# Review of a nanobody design against an AraC/XylS-type domain from Pseudomonas aeruginosa

Glu33 is the first residue to know at this site. It sits on a target helix next to a second acid, Glu32, close to a greasy patch formed by Leu22, Leu23, Val26 and Leu30. A binder here has to satisfy concentrated negative charge and bury oily surface at the same time. The target is the HTH araC/xylS-type domain-containing protein, possibly one domain of it.

Target sequence: MHLTVRTLRRRLDDEGSSYRLLLDEVRQALAEELLATGAIRLEEIAERLGYGEVSNFSHAFRRWKGMTPRQYRQRRRLDAMS

The starting binder was a nanobody of 117 residues, numbered sequentially along the chain.

Starting binder sequence: QVQLVESGGGLVQAGGSLRLSCAASGITSDIIVMAWYRQDPGKQRALVARITSSGSTEYDDSVKGRFTISRDNAKNTVHLQMNSLKPEDTAVYYCNALDYVRFERYWGQGTQVTVSS

Predicted complex (target, then binder):
């Protein structure tokens, strides 16, 4: 299945909140993967996930994980050192 | 389509251990998350543990330190090592997978875990 960003947005508008919840879970998982690399700047991660500003991404991430993206990256780095 | 098959459930005494396994088959290249959920009678399924393809994990607070989720990407399997089991851990446990390209969630059929006192 090949879904573009425009097609996905149109489908969410048409099919309601169930796809919005799933998109949120996918964004969360992708954020975790991108943060785990350690090399990608938070601004770039926010852009790749479709956020206009890093603050919007940080707000969403805090909702998902209970901590900021920067804190999450630091925690992952410390766990890898143990 | 992705198919998930669980195994490893059963009856165990409190304080004992079980290892749940789940094998994914089909088109698995886009699965970003594998997870274990539990369902109590009359309630919605609740996350127990999840793991991403890069190994990022999340646990429900009630199982931290007792359960360990792991994933073998080569075999597309996920495991839940359940130690120090308590009667309140009794539930049906479901394997779950999240496909980030298709935006689909897949479920196994569930495996019963029963912990007697």
């Amino acid at each position: 299945m090949h879904l573009t960003v425009r097609t996905l947005r149109r489908r969410l508008d048409d099919e309601g909140s169930s796809y919005r919840l799933l998109l949120d879970e996918v964004r969360q998982a992708l954020a975790e993967e991108l943060l785990a690399t350690g090399a990608i700047r938070l601004e770039e991660i926010a852009e790749r996930l479709g956020y206009g500003e890093v603050s919007n991404f940080s707000h969403a991430f805090r909702r998902w994980k209970g901590m900021t993206p920067r804190q999450y990256r630091q925690r992952r780095r410390l766990d890898a050192m143990s | 389509q992705v198919q998930l098959v669980e195994s490893g459930g059963g009856l165990v005494q409190a304080g004992g251990s079980l290892r749940l396994s789940c094998a994914a088959s089909g088109i698995t290249s886009d699965i970003i998350v594998m997870a274990w959920y539990r369902q109590d009678p009359g309630k919605q399924r609740a996350l127990v543990a999840r793991i991403t393809s890069s190994g990022s994990t999340e646990y429900d607070d009630s199982v931290k330190g007792r359960f360990t989720i792991s994933r073998d990407n080569a075999k597309n399997t996920v495991h839940l090592q359940m130690n120090s089991l308590k009667p309140e851990d009794t539930a049906v446990y479901y394997c779950n997978a999240l496909d980030y390209v298709r935006f689909e969630r897949y479920w196994g059929q569930g495996t019963q875990v029963t912990v007697s006192s």

Every structure and every binding outcome below was computed from predicted interfaces; none has been measured.

In the starting model, the binder's CDR2 faced the acids: Arg50 formed a salt bridge with Glu32, while Thr52, Ser53 and Ser54 hydrogen-bonded to Glu33. CDR3 covered the greasy patch with Leu98, Tyr100 and Phe103, and its Arg105 paired with Glu25. Ile32 in CDR1 lay against Ala29, Leu30 and Glu33.

## 1. F103I + R105N

Binding outlook for F103I + R105N: likely negative, by a wide margin. The template was kept. In CDR3, Phe103 had filled the pocket lined by Leu3, Leu8, Leu22, Leu23 and Val26, and Arg105 had paired with Glu25. The variant's placement was too uncertain for its new contacts to be read. Asparagine carries no charge to offer Glu25, which may have contributed, but the two replacements were not separated.

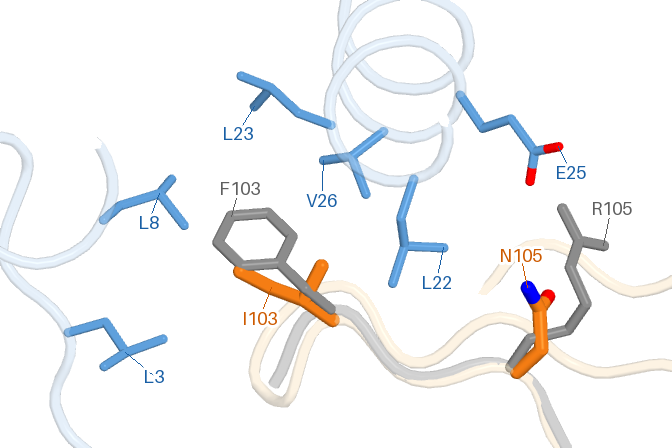
F103I + R105N near target residues Leu22, Leu23, Glu25 and Val26, with old side chains gray, new ones orange and the target blue. Here and below, any dashes link polar atoms that lie close in one sampled model; a bond that most other predictions lack is treated as absent in the text.

## 2. F103W

Taken alone, the F103W variant was predicted to bind about as tightly as the template, which stayed unchanged. Trp103 still sat against the target's Leu22 and Leu23, gained Tyr19, and gave up Leu3, Leu8 and Val26. One large aromatic side chain had taken over from another, which probably explains the even result.

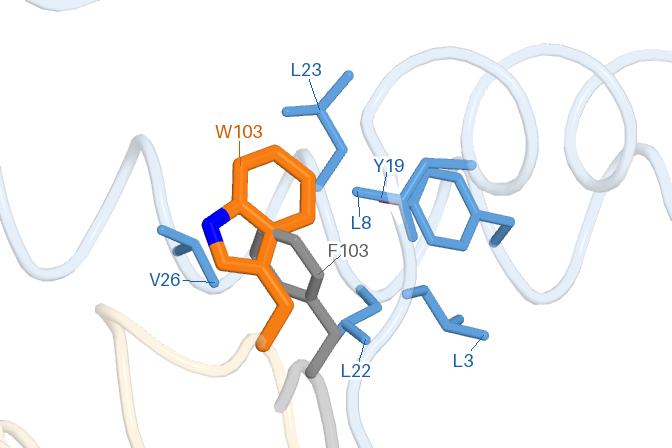
F103W beside target residues Tyr19, Leu22, Leu23 and Val26.

## 3. F103L

F103L was built from the same template and, toward the target, was predicted to be the stronger binder. It became the new template. The contacts do not explain the gain: Leu103 kept only Val26 from the old phenylalanine's set, and elsewhere the binder's Glu58 lost its salt bridge with Lys65. A smaller, flexible oily side chain may simply have fitted this patch with less strain.

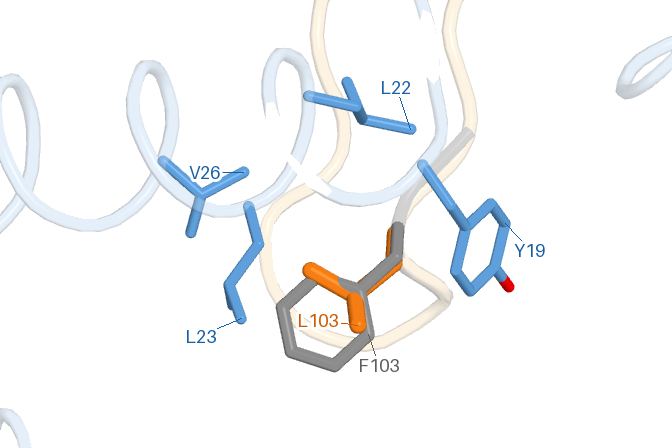
F103L with target residues Tyr19, Leu22, Leu23 and Val26.

## 4. T57Y

For T57Y, in CDR2, the predicted strength of binding held steady, and the template was retained. Thr57 had made only marginal contact with the target's Lys65, and Tyr57 found no lasting partner. Elsewhere, Glu58 recovered its salt bridge with Lys65 and Tyr100 reached Met1, yet neither change shifted the overall prediction. The new ring was probably too peripheral to matter.

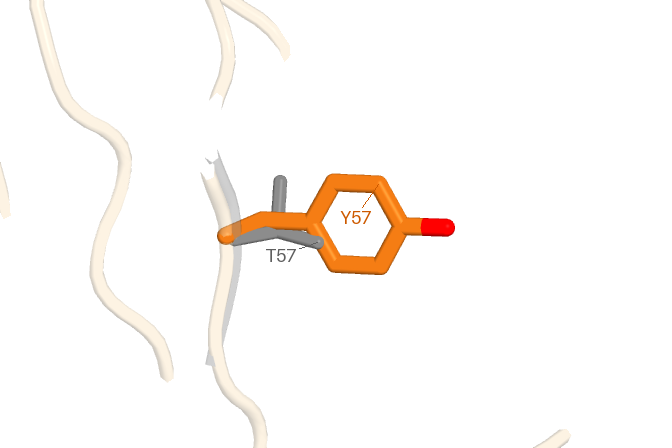
T57Y, where no target residue is close enough to be drawn.

## 5. T52N + Y100V

According to the prediction, T52N + Y100V bound the target far worse than the template, so neither replacement was carried forward. Thr52 had hydrogen-bonded to Glu33 from CDR2, and Tyr100 in CDR3 had covered Leu30. No reliable arrangement emerged for the variant. Valine is much smaller than tyrosine and would probably have covered less of the oily surface, though the share owed to each replacement is unknown.

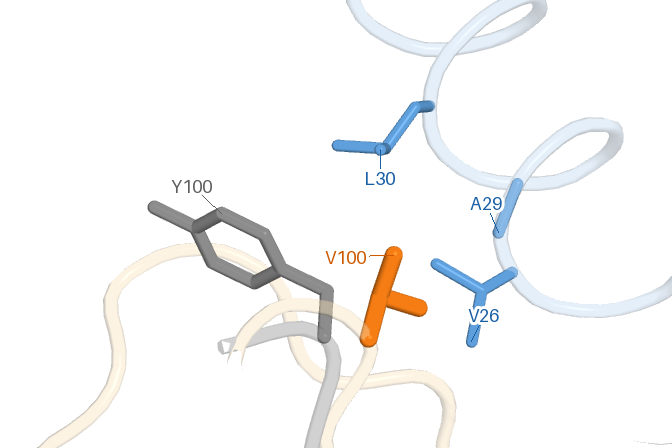
Y100V near target residues Val26, Ala29 and Leu30.

## 6. I32F + Y100W

The binder with I32F + Y100W was expected to underperform the template heavily, and the template stayed. Ile32 had rested on Ala29, Leu30 and Glu33, with Tyr100 on Leu30. The model could not settle the variant against the target. Both new side chains are bulkier than the old ones, so crowding is a plausible cause, but the pair cannot say which mattered.

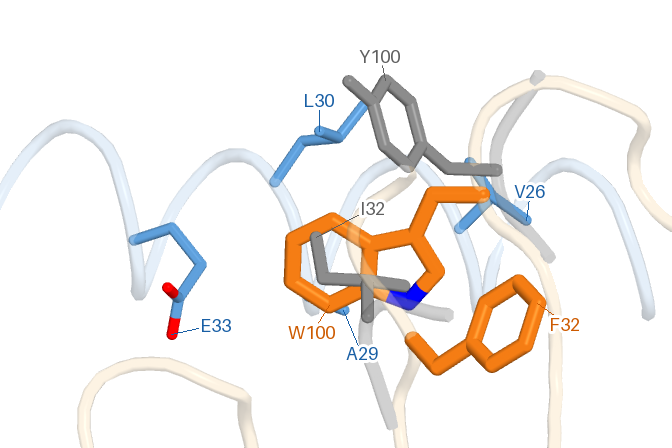
I32F + Y100W near target residues Val26, Ala29, Leu30 and Glu33.

## 7. S54Y + L103Y

Binding outlook for S54Y + L103Y: likely negative, again by a large margin, leaving the template in place. Tyr54 kept the backbone hydrogen bond to Glu33 but lost the one made by the serine side chain. Tyr103 swapped Val26 for Tyr19 and Leu23. Ser53 gained a backbone hydrogen bond to Glu33, and Glu58 regained its salt bridge with Lys65. These gains did not rescue the prediction; tyrosine's bulk at one or both positions may have been the cost.

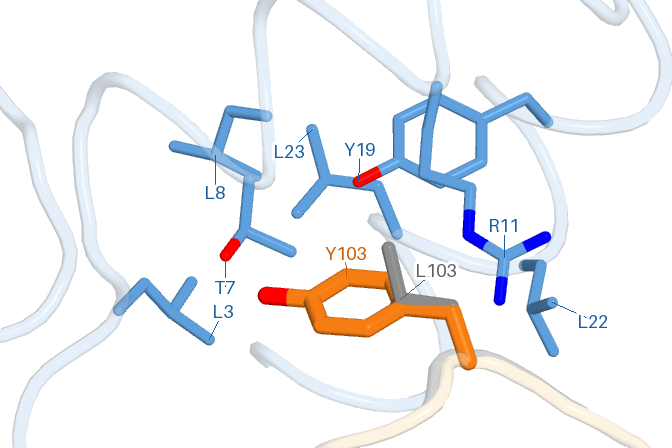
L103Y among target residues Tyr19, Leu22, Leu23 and neighboring side chains.

## 8. R50H

Taken alone, the R50H variant was predicted to bind far less tightly than the template, which was kept. Arg50, in CDR2, had held a salt bridge with Glu32 despite sitting close to the like-charged Lys65. The histidine version had no trustworthy pose. Histidine is shorter and mostly uncharged near neutral pH, so it was probably a poor substitute opposite an acid.

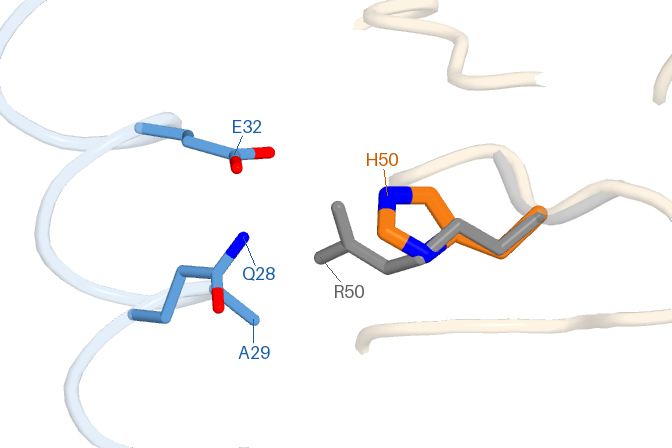
R50H near target residues Gln28, Ala29 and Glu32.

## 9. I32V + E58D

I32V + E58D was built from the template and, toward the target, was predicted to be the stronger binder. Both replacements were carried forward. Val32 kept Ala29 but released Leu30 and Glu33. Asp58 formed a salt bridge with Lys65 that the template's Glu58 had lacked, while remaining close to the like-charged Glu32. Ser53 lost its hydrogen bond to Glu33. The recovered charge pair is a reasonable explanation, though the valine may have helped too.

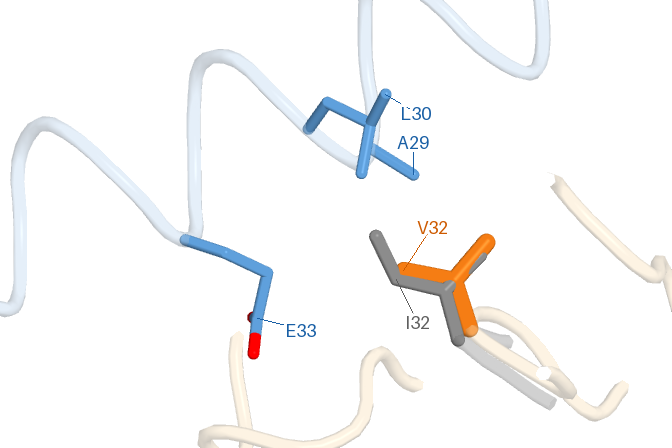
I32V beside target residues Ala29, Leu30 and Glu33.

## 10. V33K + D99Y

For V33K + D99Y, the predicted strength of binding shrank sharply, and the template was unchanged. Val33 in CDR1 had only grazed Ala29, and Asp99 in CDR3 had only grazed Val26. The variant could not be placed with confidence, and such slight original contacts do not account for so large a loss. Two much longer side chains may have disturbed the fit around them.

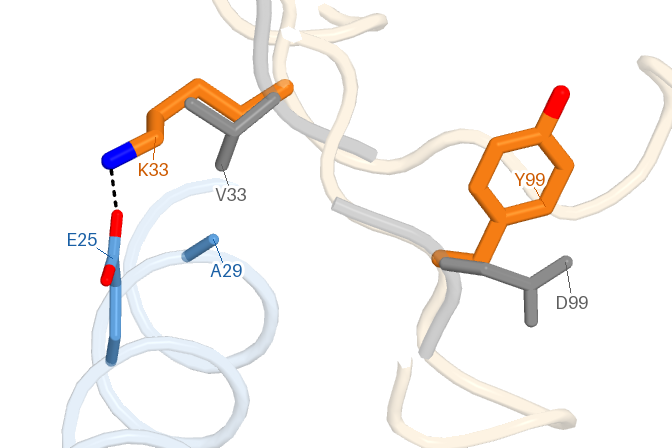
V33K + D99Y near target residues Glu25 and Ala29.

## 11. D58V + L103D

According to the prediction, D58V + L103D bound the target far worse than the template, and both were dropped. Asp58 had paired with Lys65, and Leu103 had covered Tyr19 and Val26. The new contacts could not be read reliably. The changes removed a charge where the target offered a partner and placed one against an oily patch, a likely double penalty that the test could not divide.

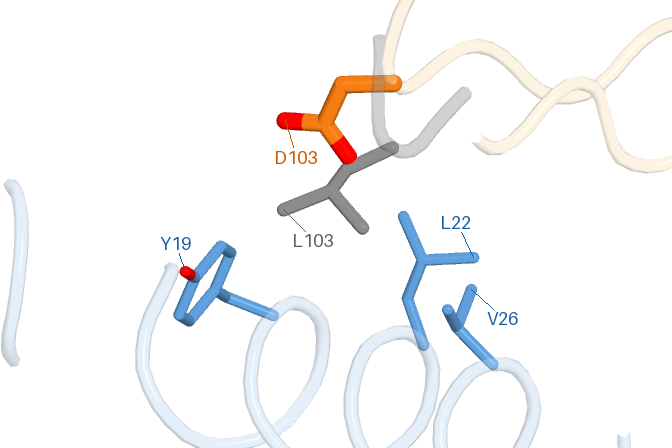
L103D near target residues Tyr19, Leu22 and Val26.

## 12. L103M + R105K

The binder with L103M + R105K was expected to outbind the template, and it became the new one. Met103 kept Tyr19 and Val26 and added Leu22 and Leu23. Lys105 preserved the salt bridge with Glu25 and also touched Leu22. Around them, Ser54 gained a hydrogen bond to Arg76, Thr57 a backbone hydrogen bond to Lys65, and Tyr100 contact with Val26; Leu98 lost Leu22. Methionine's long, flexible, oily side chain probably suited the patch, but lysine shared the test.

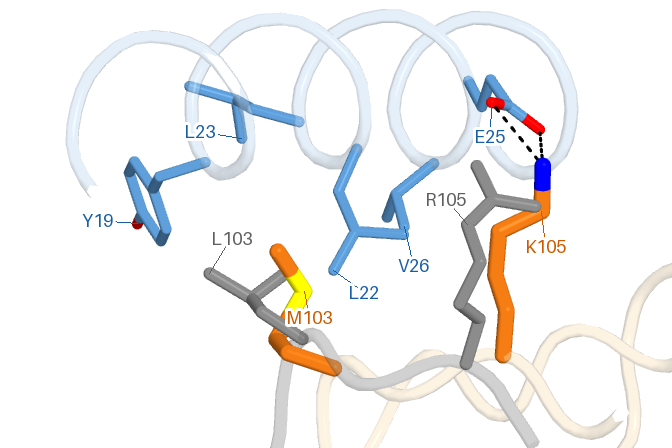
L103M + R105K with target residues Tyr19, Leu22, Leu23, Glu25 and Val26.

## 13. D30S + E104T

Binding outlook for D30S + E104T: likely positive, and both replacements entered the template. The contacts barely changed: residue 30 in CDR1 had no steady partner before or after, and residue 104 in CDR3 only brushed Leu22 each time. The direct contacts therefore do not explain the gain. Removing two negative charges from a binder facing several target acids may have eased repulsion.

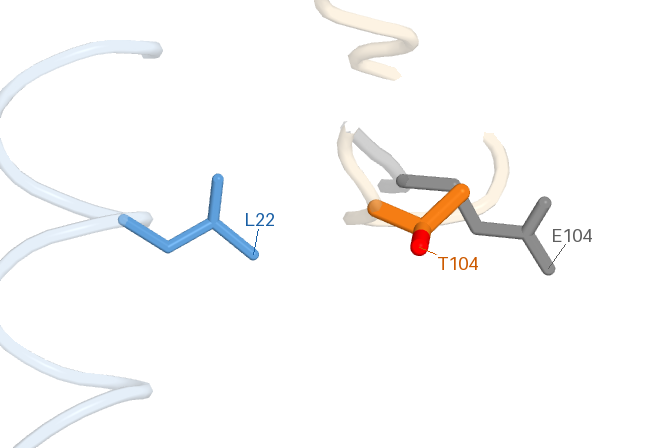
E104T beside target residue Leu22.

## 14. T52I + L98R

Taken alone, the T52I + L98R variant was predicted to bind far less tightly than the template, which stood. Thr52 had lain against Glu32 and Glu33 and hydrogen-bonded to Glu33, while Leu98 had covered Glu25 and Val26. The variant's pose was too uncertain to interpret. Isoleucine's side chain cannot hydrogen-bond to an acid, one probable loss, but arginine's contribution was not isolated.

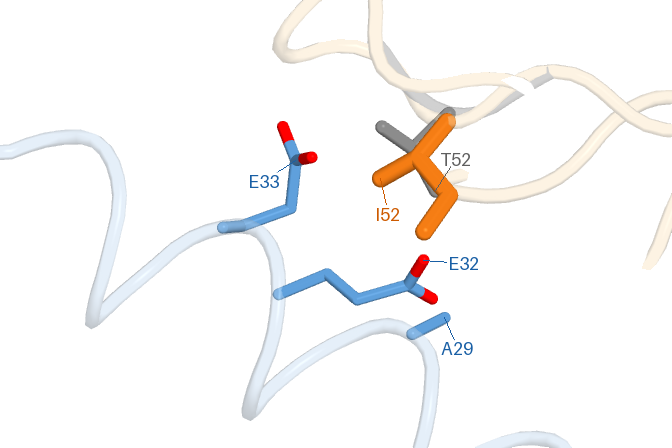
T52I near target residues Ala29, Glu32 and Glu33.

## 15. T52H + Y100G

T52H + Y100G was built from the template and, toward the target, was predicted to be much the weaker binder; neither replacement was kept. His52 shifted its hydrogen bond from Glu33 to Glu32 and touched Gln28 and Ala29. Gly100 only grazed Met1 and Val26, where Tyr100 had covered Val26 and Leu30. Arg50 moved its salt bridge from Glu32 to Glu25, and Ser54 lost its backbone hydrogen bond to Glu33, though Ser53 gained a hydrogen bond there. Glycine's missing side chain probably left oily surface uncovered.

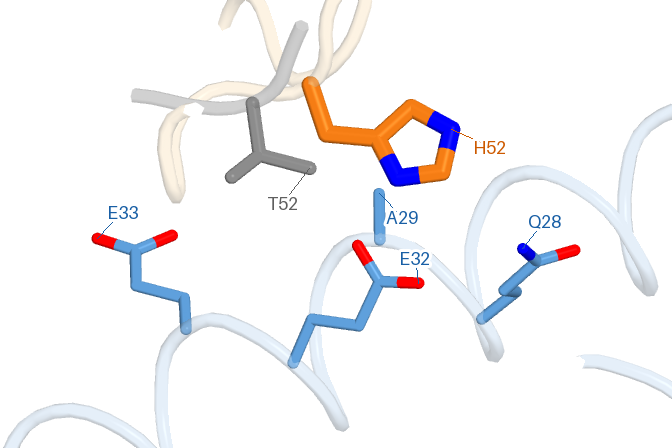
T52H with target residues Gln28, Ala29, Glu32 and Glu33.

## 16. S54N

For S54N, the predicted strength of binding shrank, plainly but less drastically than in the step before, and the template was kept. Asn54 retained backbone hydrogen bonds to Glu33 and Arg76 but lost those made by the serine side chain. Ser56 gained a hydrogen bond to Lys65, while Thr52 lost its contact with Glu33. The larger asparagine probably fitted less well in this small polar niche.

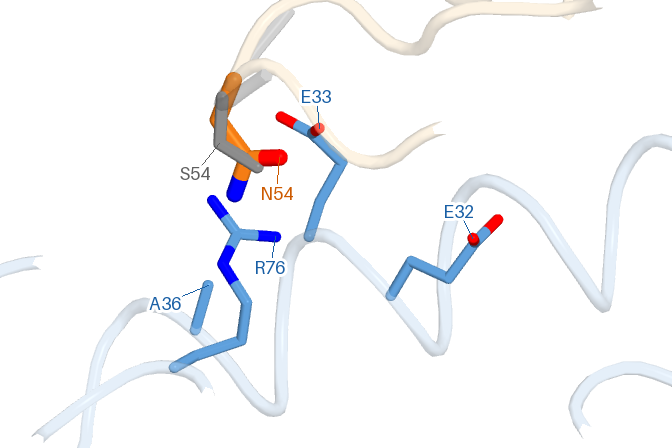
S54N near target residues Glu32, Glu33, Ala36 and Arg76.

## The final design and what this target wants

The best design was the template from step 13, carrying D30S, I32V, E58D, F103M, E104T and R105K. It was predicted to bind far better than the starting binder, with a confidently modelled interface.

Final binder sequence: QVQLVESGGGLVQAGGSLRLSCAASGITSSIVVMAWYRQDPGKQRALVARITSSGSTDYDDSVKGRFTISRDNAKNTVHLQMNSLKPEDTAVYYCNALDYVRMTKYWGQGTQVTVSS

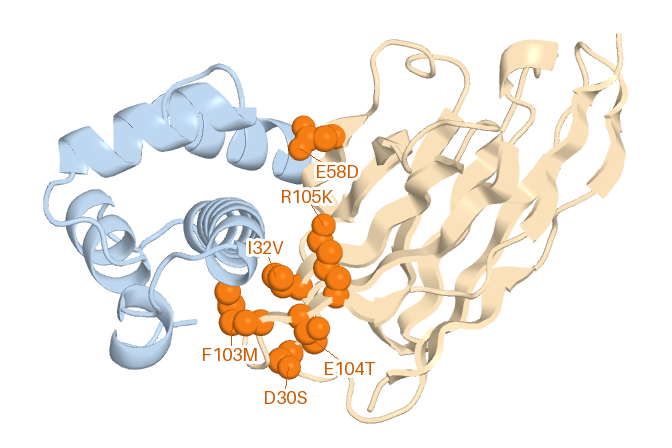
The whole final complex, with the target pale blue, the binder pale orange and the side chains that differ from the start shown as orange spheres.

The predictions favor a binder that meets the target's acids with positive charge and small polar groups, and its greasy patch with flexible oily side chains. Arg50 opposite Glu32 has the clearest support, since histidine alone was predicted to be very costly. Ser54 is also best left small: asparagine alone looked worse, and tyrosine failed as part of a pair. Thr52, beside Glu32 and Glu33, should probably stay, although asparagine, isoleucine and histidine were each tested only with a partner.

At position 103, facing Tyr19, Leu22, Leu23 and Val26, leucine alone improved on phenylalanine, tryptophan merely equaled phenylalanine, and methionine did well alongside Lys105. Isoleucine, tyrosine and aspartate appeared in failing pairs. Tyr100 seems worth keeping over Val26 and Leu30, since valine, tryptophan and glycine all featured in poor combinations, as did arginine in place of Leu98.

A positive residue at 105 suits Glu25, and an acid at 58 suits Lys65, with aspartate part of a favorable pair. Valine at 32 is a sound choice by the same paired evidence. Spare negative charge at the edges, as at 30 and 104, appears better avoided, though that lesson rests on one joint test.